The binder covers a stretch of endopeptidase La from Gammaproteobacteria, an ATP-dependent protease also known as Lon. This surface combines strands, loops and parts of helices, with hydrophobic side chains set among charged ones.

Target sequence: MFRDERQFGGPGVVMGLAWTAQGGATLNIEAMRSHSFTRGFKLTGQLGDVMKESAEIAYSYVLGHTDALGISSDFFKEAFIHLHVPAGATPKDGPSAGITMASALLSLAKNTPVRQLAMTGELTLTGQVFPIGGVREKLIAARRAGVTEIILPEDNRGEYDEVPDHIKTGLNIHFVKQFSQVATILF

Starting design, a 69-residue minibinder: GDDEDFYSEEEKRLRRRLHRDLYAIEKRATSPEVKAEYEALIEEIRRTGRLRRYLKRFAEQAQAILDKI

Backbone model:
Amino acid sequence: MFRDERQFGGPGVVMGLAWTAQGGATLNIEAMRSHSFTRGFKLTGQLGDVMKESAEIAYSYVLGHTDALGISSDFFKEAFIHLHVPAGATPKDGPSAGITMASALLSLAKNTPVRQLAMTGELTLTGQVFPIGGVREKLIAARRAGVTEIILPEDNRGEYDEVPDHIKTGLNIHFVKQFSQVATILF
Amino acid sequence: GDDEDFYSEEEKRLRRRLHRDLYAIEKRATSPEVKAEYEALIEEIRRTGRLRRYLKRFAEQAQAILDKI
Repeated sequence: MFRDERQFGGPGVVMGLAWTAQGGATLNIEAMRSHSFTRGFKLTGQLGDVMKESAEIAYSYVLGHTDALGISSDFFKEAFIHLHVPAGATPKDGPSAGITMASALLSLAKNTPVRQLAMTGELTLTGQVFPIGGVREKLIAARRAGVTEIILPEDNRGEYDEVPDHIKTGLNIHFVKQFSQVATILF
Repeated sequence: GDDEDFYSEEEKRLRRRLHRDLYAIEKRATSPEVKAEYEALIEEIRRTGRLRRYLKRFAEQAQAILDKI
């Protein structure tokens, strides 16, 4: 009996895209419930303060929109959540993993792995997805990881259009303005 | 790149203020004029694609809108 290989990792694991001095890179962001004795949220990784704040925004957004996201608010009342951003070769800062962190939390709360895709985008408390930098480098990183389905901010479409065709060939890009759109793509 | 460069203390303060003010405006605005100003600011942020570079300008604009509430 074949296992379904189309699912990416386990629940709570989502691939983000980053742009560093060494070029584009992937980040497998991981969310887990450490225990169910108290509500809580812990963040680990070699992260700067802006990325830490982006994680807090993602947590607050998901908690504040459980009905709209199709998850039970009861999940967060009794869950101690650990969100981990792998360190990689260099420490990371910046807000471009916001939708990735929210997606990891949503996948965990649904107990459902996400589809095999990568993403980048800044998230606000009201669910807006703001444009990011490094579109070309992030696309190259996704390709190197073998991932061809990618979620990008709608307002990065102009930058995407300017990327050379050989980098874009074979990619399936979802352009989004709101996290609710991300949520419809994830599963 | 954008995901490795650390933010200065001023940038961190301005970013935190901007996000809080945008949220407060969205939740508290009642007049059509203030709502239109909020939507225009959101569109400007999206159009530039360079929030960090223009962080002070956007933070000041958001504060000015919030002060009308």

All structures here are computed, and the effect of each edit is inferred from those predictions rather than measured. Each step is compared with the working design, the best one so far. Edits are always to the binder, and target residues are identified as such.

## Step 1: Tyr7Arg

Problem: What does Tyr7Arg do in the binder's opening loop?

Solution: The edit is predicted to be deleterious and is dropped. Tyr7 rests against the target's Val50, Gly94 and Pro95, whereas the arginine variant cannot be placed reliably. A flat ring probably suits this largely nonpolar patch better than a flexible, charged chain.

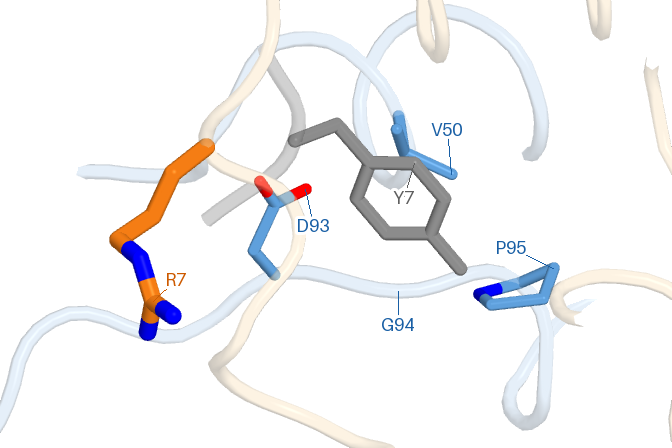
Tyr7Arg beside target Val50, Asp93, Gly94 and Pro95, with the old side chain gray, the new one orange and target residues blue. Throughout, dashed lines are the polar contacts of just the one model drawn; a bond that most other predictions lack is treated as absent in the text.

## Step 2: Glu4Leu, Lys12Tyr, Ile42Gln

Problem: How do Glu4Leu, Lys12Tyr and Ile42Gln fare together?

Solution: They are predicted to be strongly deleterious and are discarded. Loop residue Glu4 hydrogen-bonds to the target's Ala21 backbone, Lys12 in the first helix forms a salt bridge with target Asp49, and Ile42 in the second touches target Gln128. The variant's position is uncertain, and no single edit can be blamed.

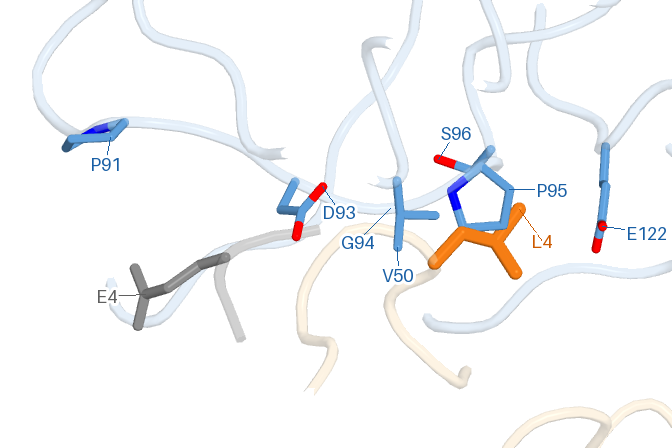
Glu4Leu, overlaid on the earlier pose, with target Pro91, Asp93 and Ser96.

## Step 3: Asp3Ser

Problem: What follows from Asp3Ser in the opening loop?

Solution: The prediction is deleterious, so Asp3 stays. It hydrogen-bonds to the target's Trp19 backbone and Ser96, and pairs with target Lys138. Serine yields no dependable pose, perhaps because it cannot replace that charge in this design.

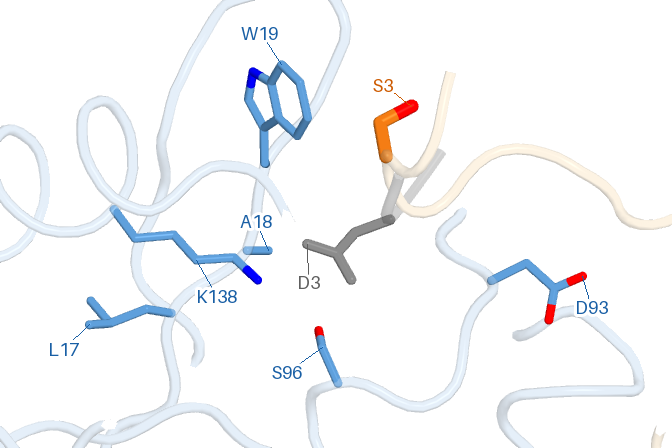
Asp3Ser, overlaid on the earlier pose, with target Trp19, Ser96 and Lys138.

## Step 4: Arg15Tyr

Problem: What is the effect of Arg15Tyr in the first helix?

Solution: It is predicted to be beneficial and enters the working design. Arginine touches the target's Val50 and Pro95 and forms a salt bridge with its Glu122. Tyrosine gives up the bridge but also reaches target Glu53 and Ile57, suggesting that covering this patch matters more than pairing charges. The binder's loop shifts too, with Glu4 gaining a backbone hydrogen bond to target Trp19.

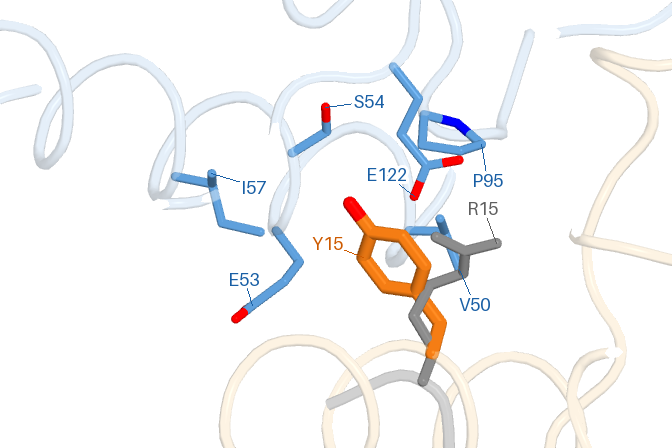
Arg15Tyr among target Val50, Glu53, Ile57, Pro95 and Glu122.

## Step 5: Asp3Asn, Tyr23Phe, Arg46Lys

Problem: What happens with Asp3Asn, Tyr23Phe and Arg46Lys combined?

Solution: This set is predicted to be deleterious and is left behind. Asn3 retains only contact with target Trp19, while Phe23 meets target Leu125 and Thr126 as tyrosine does. Lys46, in the second helix, loses arginine's salt bridge to target Asp155 and its hydrogen bonds to the target backbone at Val129 and Lys177. Arginine's broader hydrogen-bonding group may matter, but it is not tested alone.

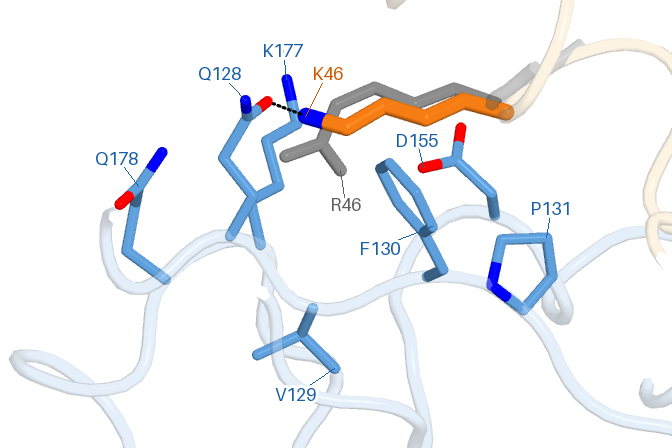
Arg46Lys near target Gln128, Val129, Phe130, Asp155 and Lys177.

## Step 6: Asp3Thr

Problem: How does Asp3Thr affect the working design?

Solution: The edit is predicted to be neutral and is not adopted. Threonine touches the target's Trp19 and Thr20 but loses the bonds to its Ser96, Gly133 and Lys138. In this working design the binder's Glu4 also engages Ser96 and Lys138, which may explain why Asp3 is more dispensable than in step 3.

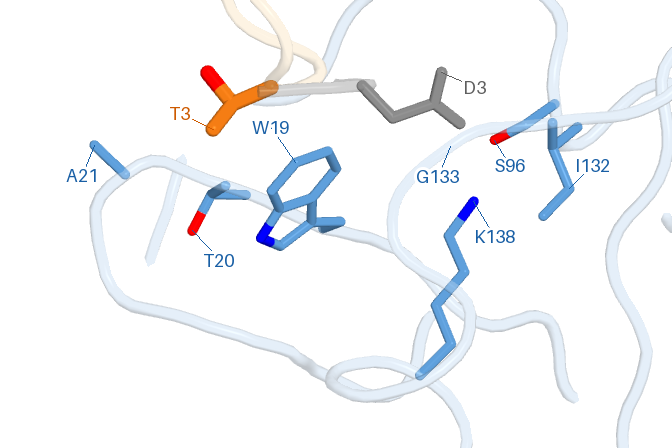
Asp3Thr with target Trp19, Thr20, Ser96 and Lys138.

## Step 7: Asp3Gln

Problem: And what of the longer side chain in Asp3Gln?

Solution: Again the prediction is neutral, and aspartate remains. Glutamine keeps only the contact with target Trp19, consistent with neighbouring Glu4 covering for the missing charge.

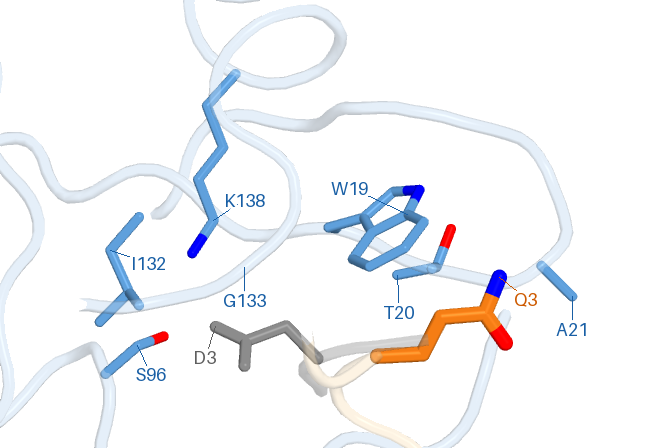
Asp3Gln with target Trp19, Ser96, Gly133 and Lys138.

## Step 8: Asp3Asn, Asp5Leu, Tyr15Met

Problem: Where do Asp3Asn, Asp5Leu and Tyr15Met lead?

Solution: Together they are predicted to be highly deleterious, and none is kept. The variant has no trustworthy placement. It removes Asp3's charge, the side chain of Asp5, a loop residue that hydrogen-bonds to the target's Ala21 backbone, and the ring at position 15. Their separate costs are unknown.

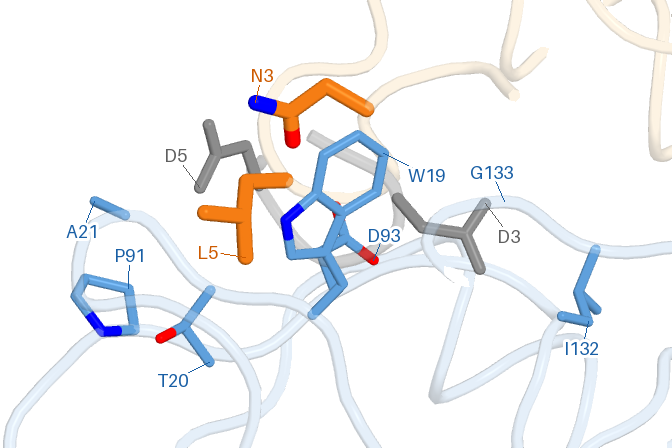
Asp3Asn and Asp5Leu near target Trp19, Thr20, Ala21 and Asp93.

## Step 9: Tyr38Asp

Problem: What does Tyr38Asp do in the second helix?

Solution: A strongly deleterious effect is predicted, so tyrosine stays. Tyr38 hydrogen-bonds to target Gln128, and the variant cannot be positioned with confidence. That bond hardly explains so large a loss; the ring may also support the binder's fold.

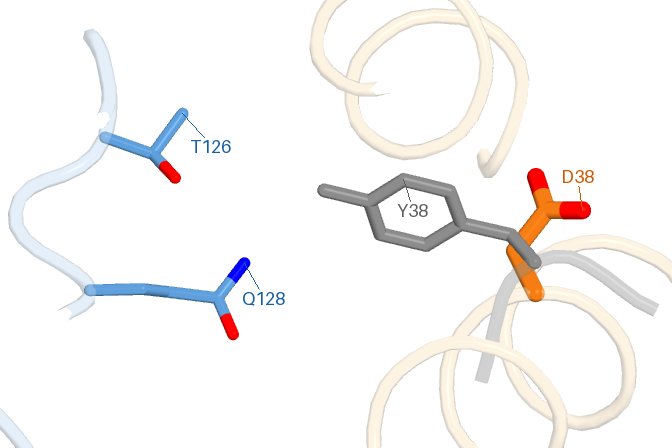
Tyr38Asp, overlaid on the earlier pose, with target Thr126 and Gln128.

## Step 10: Asp3Glu, Glu4Met, Arg16Phe

Problem: How does the design respond to Asp3Glu, Glu4Met and Arg16Phe?

Solution: The combination is predicted to be deleterious and is set aside. Glu3 preserves the bonds to target Ser96 and Lys138, but Met4 loses its own. In the first helix, Phe16 trades arginine's salt bridge with target Glu53 for packing against target Asp49, Val50 and Glu53. A ring seems a poor partner for those acids, though the edits cannot be separated.

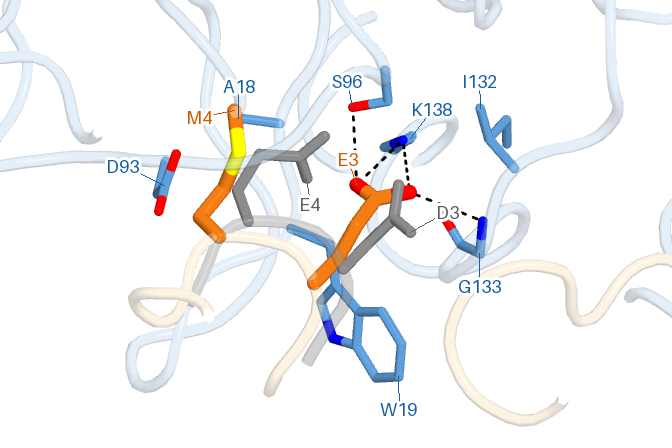
Glu4Met and Asp3Glu with target Ala18, Trp19, Ser96 and Lys138.

## Step 11: Leu22Ala

Problem: What comes of Leu22Ala in the first helix?

Solution: It is predicted to be severely deleterious, and leucine is retained. Leu22 lies against target Phe130, as do the binder's Ile45 and Arg46. Alanine gives no reliable pose and probably leaves a gap in this hydrophobic cluster.

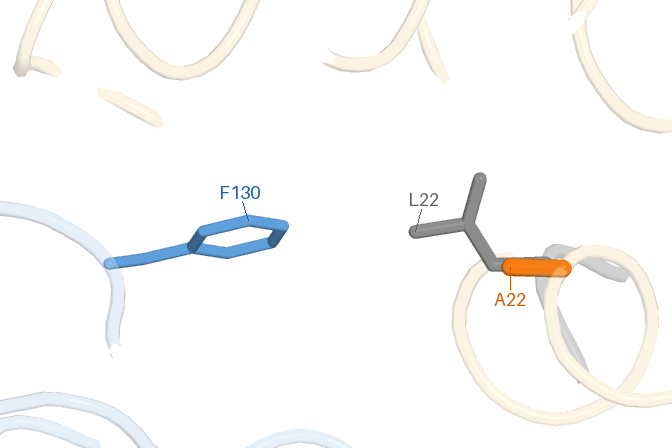
Leu22Ala beside target Phe130.

## Step 12: Glu4Tyr

Problem: What is the result of Glu4Tyr in the opening loop?

Solution: This edit is predicted to be beneficial and is carried forward. Tyrosine touches only target Thr20, giving up glutamate's bonds to target Trp19, Asp93, Ser96 and Lys138. Meanwhile the binder's Asp3 regains contact with target Ala18 and a backbone hydrogen bond to Asp93. The gain may come from ending competition between adjacent acids for one site.

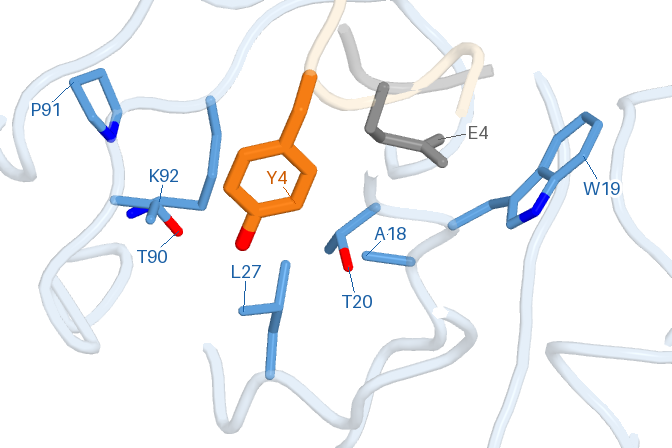
Glu4Tyr near target Ala18, Trp19, Thr20 and Pro91.

## Step 13: Tyr4Asp

Problem: How does Tyr4Asp compare at the same position?

Solution: It too is predicted to be beneficial, and Asp4 joins the working design. Aspartate keeps the contact with target Thr20 and adds a hydrogen bond to the target's Ala21 backbone, while the binder's Asp2 gains a backbone bond to target Trp19. The ring is evidently unnecessary, and this shorter acid may bond locally without displacing Asp3.

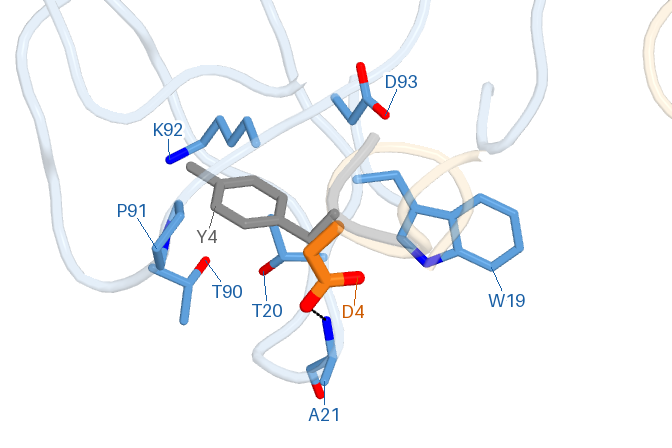
Tyr4Asp beside target Trp19, Thr20 and Ala21.

## Step 14: Ser8Thr, Tyr15Phe, Glu26Asp

Problem: What do Ser8Thr, Tyr15Phe and Glu26Asp do as a group?

Solution: The prediction is beneficial, and all are kept. Loop position 8 has no lasting target contact before or after. Phe15 loses a hydrogen bond that tyrosine makes to target Glu122 but restores contact with target Ile57, which has slipped since step 4. In the first helix, Asp26 touches target Thr126 as glutamate does. Better nonpolar packing is plausible, but no edit can take sole credit.

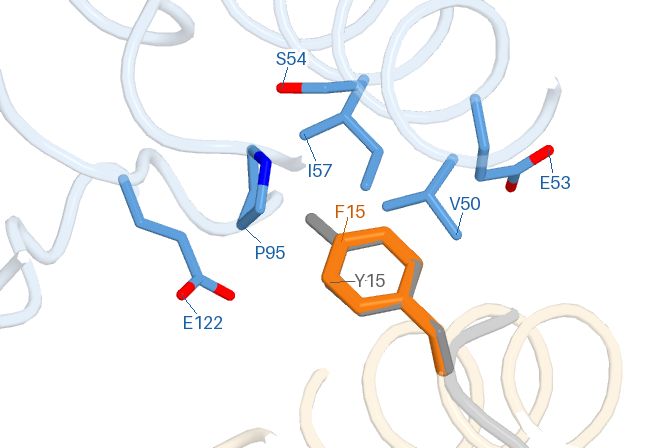
Tyr15Phe among target Val50, Glu53, Ile57, Pro95 and Glu122.

## Step 15: Phe15Met

Problem: What changes with Phe15Met?

Solution: The edit is predicted to be strongly deleterious, so Phe15 stays. Its ring spans the target's Val50, Glu53, Ile57 and Pro95, whereas methionine leaves the binder's placement unresolved. Hydrophobicity alone seems insufficient here. Tyrosine, phenylalanine and even arginine offer a flat group that methionine lacks.

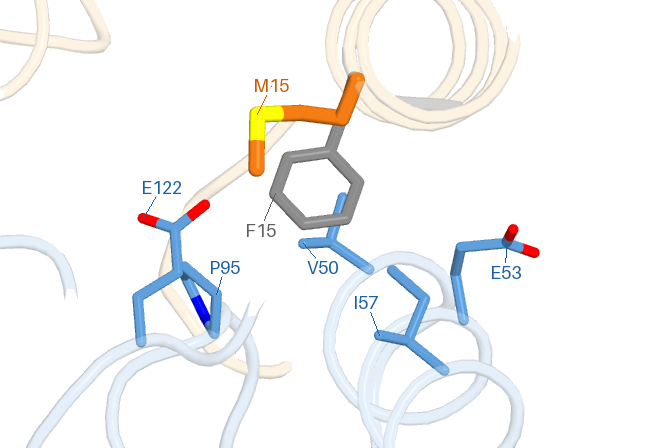
Phe15Met, overlaid on the earlier pose, with target Val50, Glu53, Ile57 and Pro95.

## Step 16: Asp26Ser

Problem: How does Asp26Ser fare in the first helix?

Solution: It is predicted to be deleterious and is not kept. Serine only grazes target Thr126, perhaps lacking the reach of either acid. The binder's distant Gly1 and Tyr7 also lose contacts, which the local change does not readily explain.

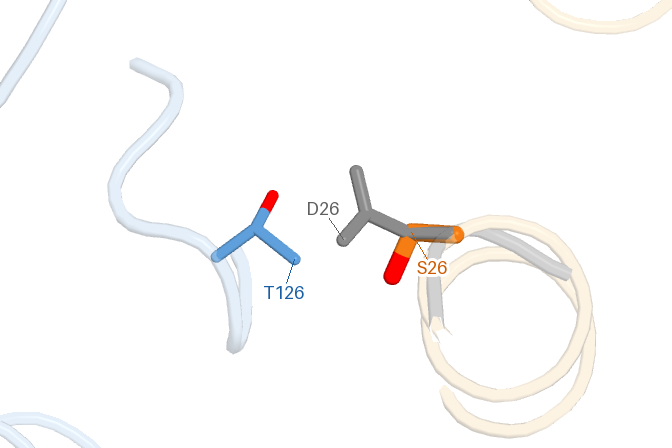
Asp26Ser beside target Thr126.

## What the target wants

The best design overall comes from step 14. It carries Glu4Asp, Ser8Thr, Arg15Phe and Glu26Asp, and its confidently modelled interface is predicted to be far better than the starting one.

Final design: GDDDDFYTEEEKRLFRRLHRDLYAIDKRATSPEVKAEYEALIEEIRRTGRLRRYLKRFAEQAQAILDKI

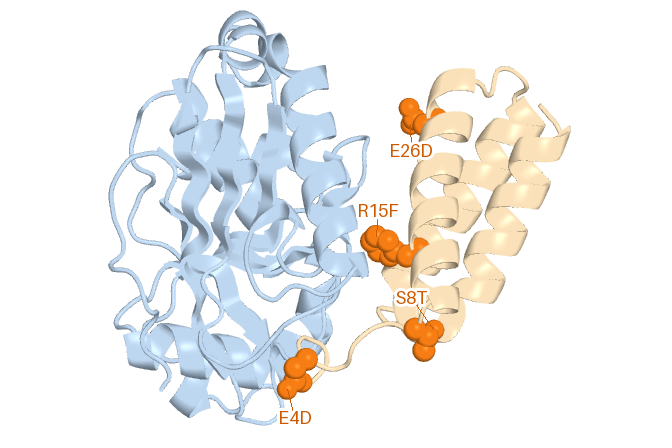
The final complex, with the target pale blue, the binder pale orange and side chains that differ from the start as orange spheres.

The predictions favor aromatic rings at binder positions 7 and 15, covering the target's Val50 and Pro95, and leucine at 22 against target Phe130. They also favor keeping Tyr38 near target Gln128 and aspartate over serine at 26. In the opening loop, the preferred arrangement has Asp3 facing target Ser96 and Lys138, with Asp4 reaching the target's Ala21 backbone.

Lys12, Arg16 and Arg46 pair with the target's Asp49, Glu53 and Asp155, respectively. They look worth keeping, although each is changed only alongside other edits. The predictions argue against arginine at 7, methionine at 15, alanine at 22 and aspartate at 38, and against removing the charge at 3 unless a neighbour can stand in for it.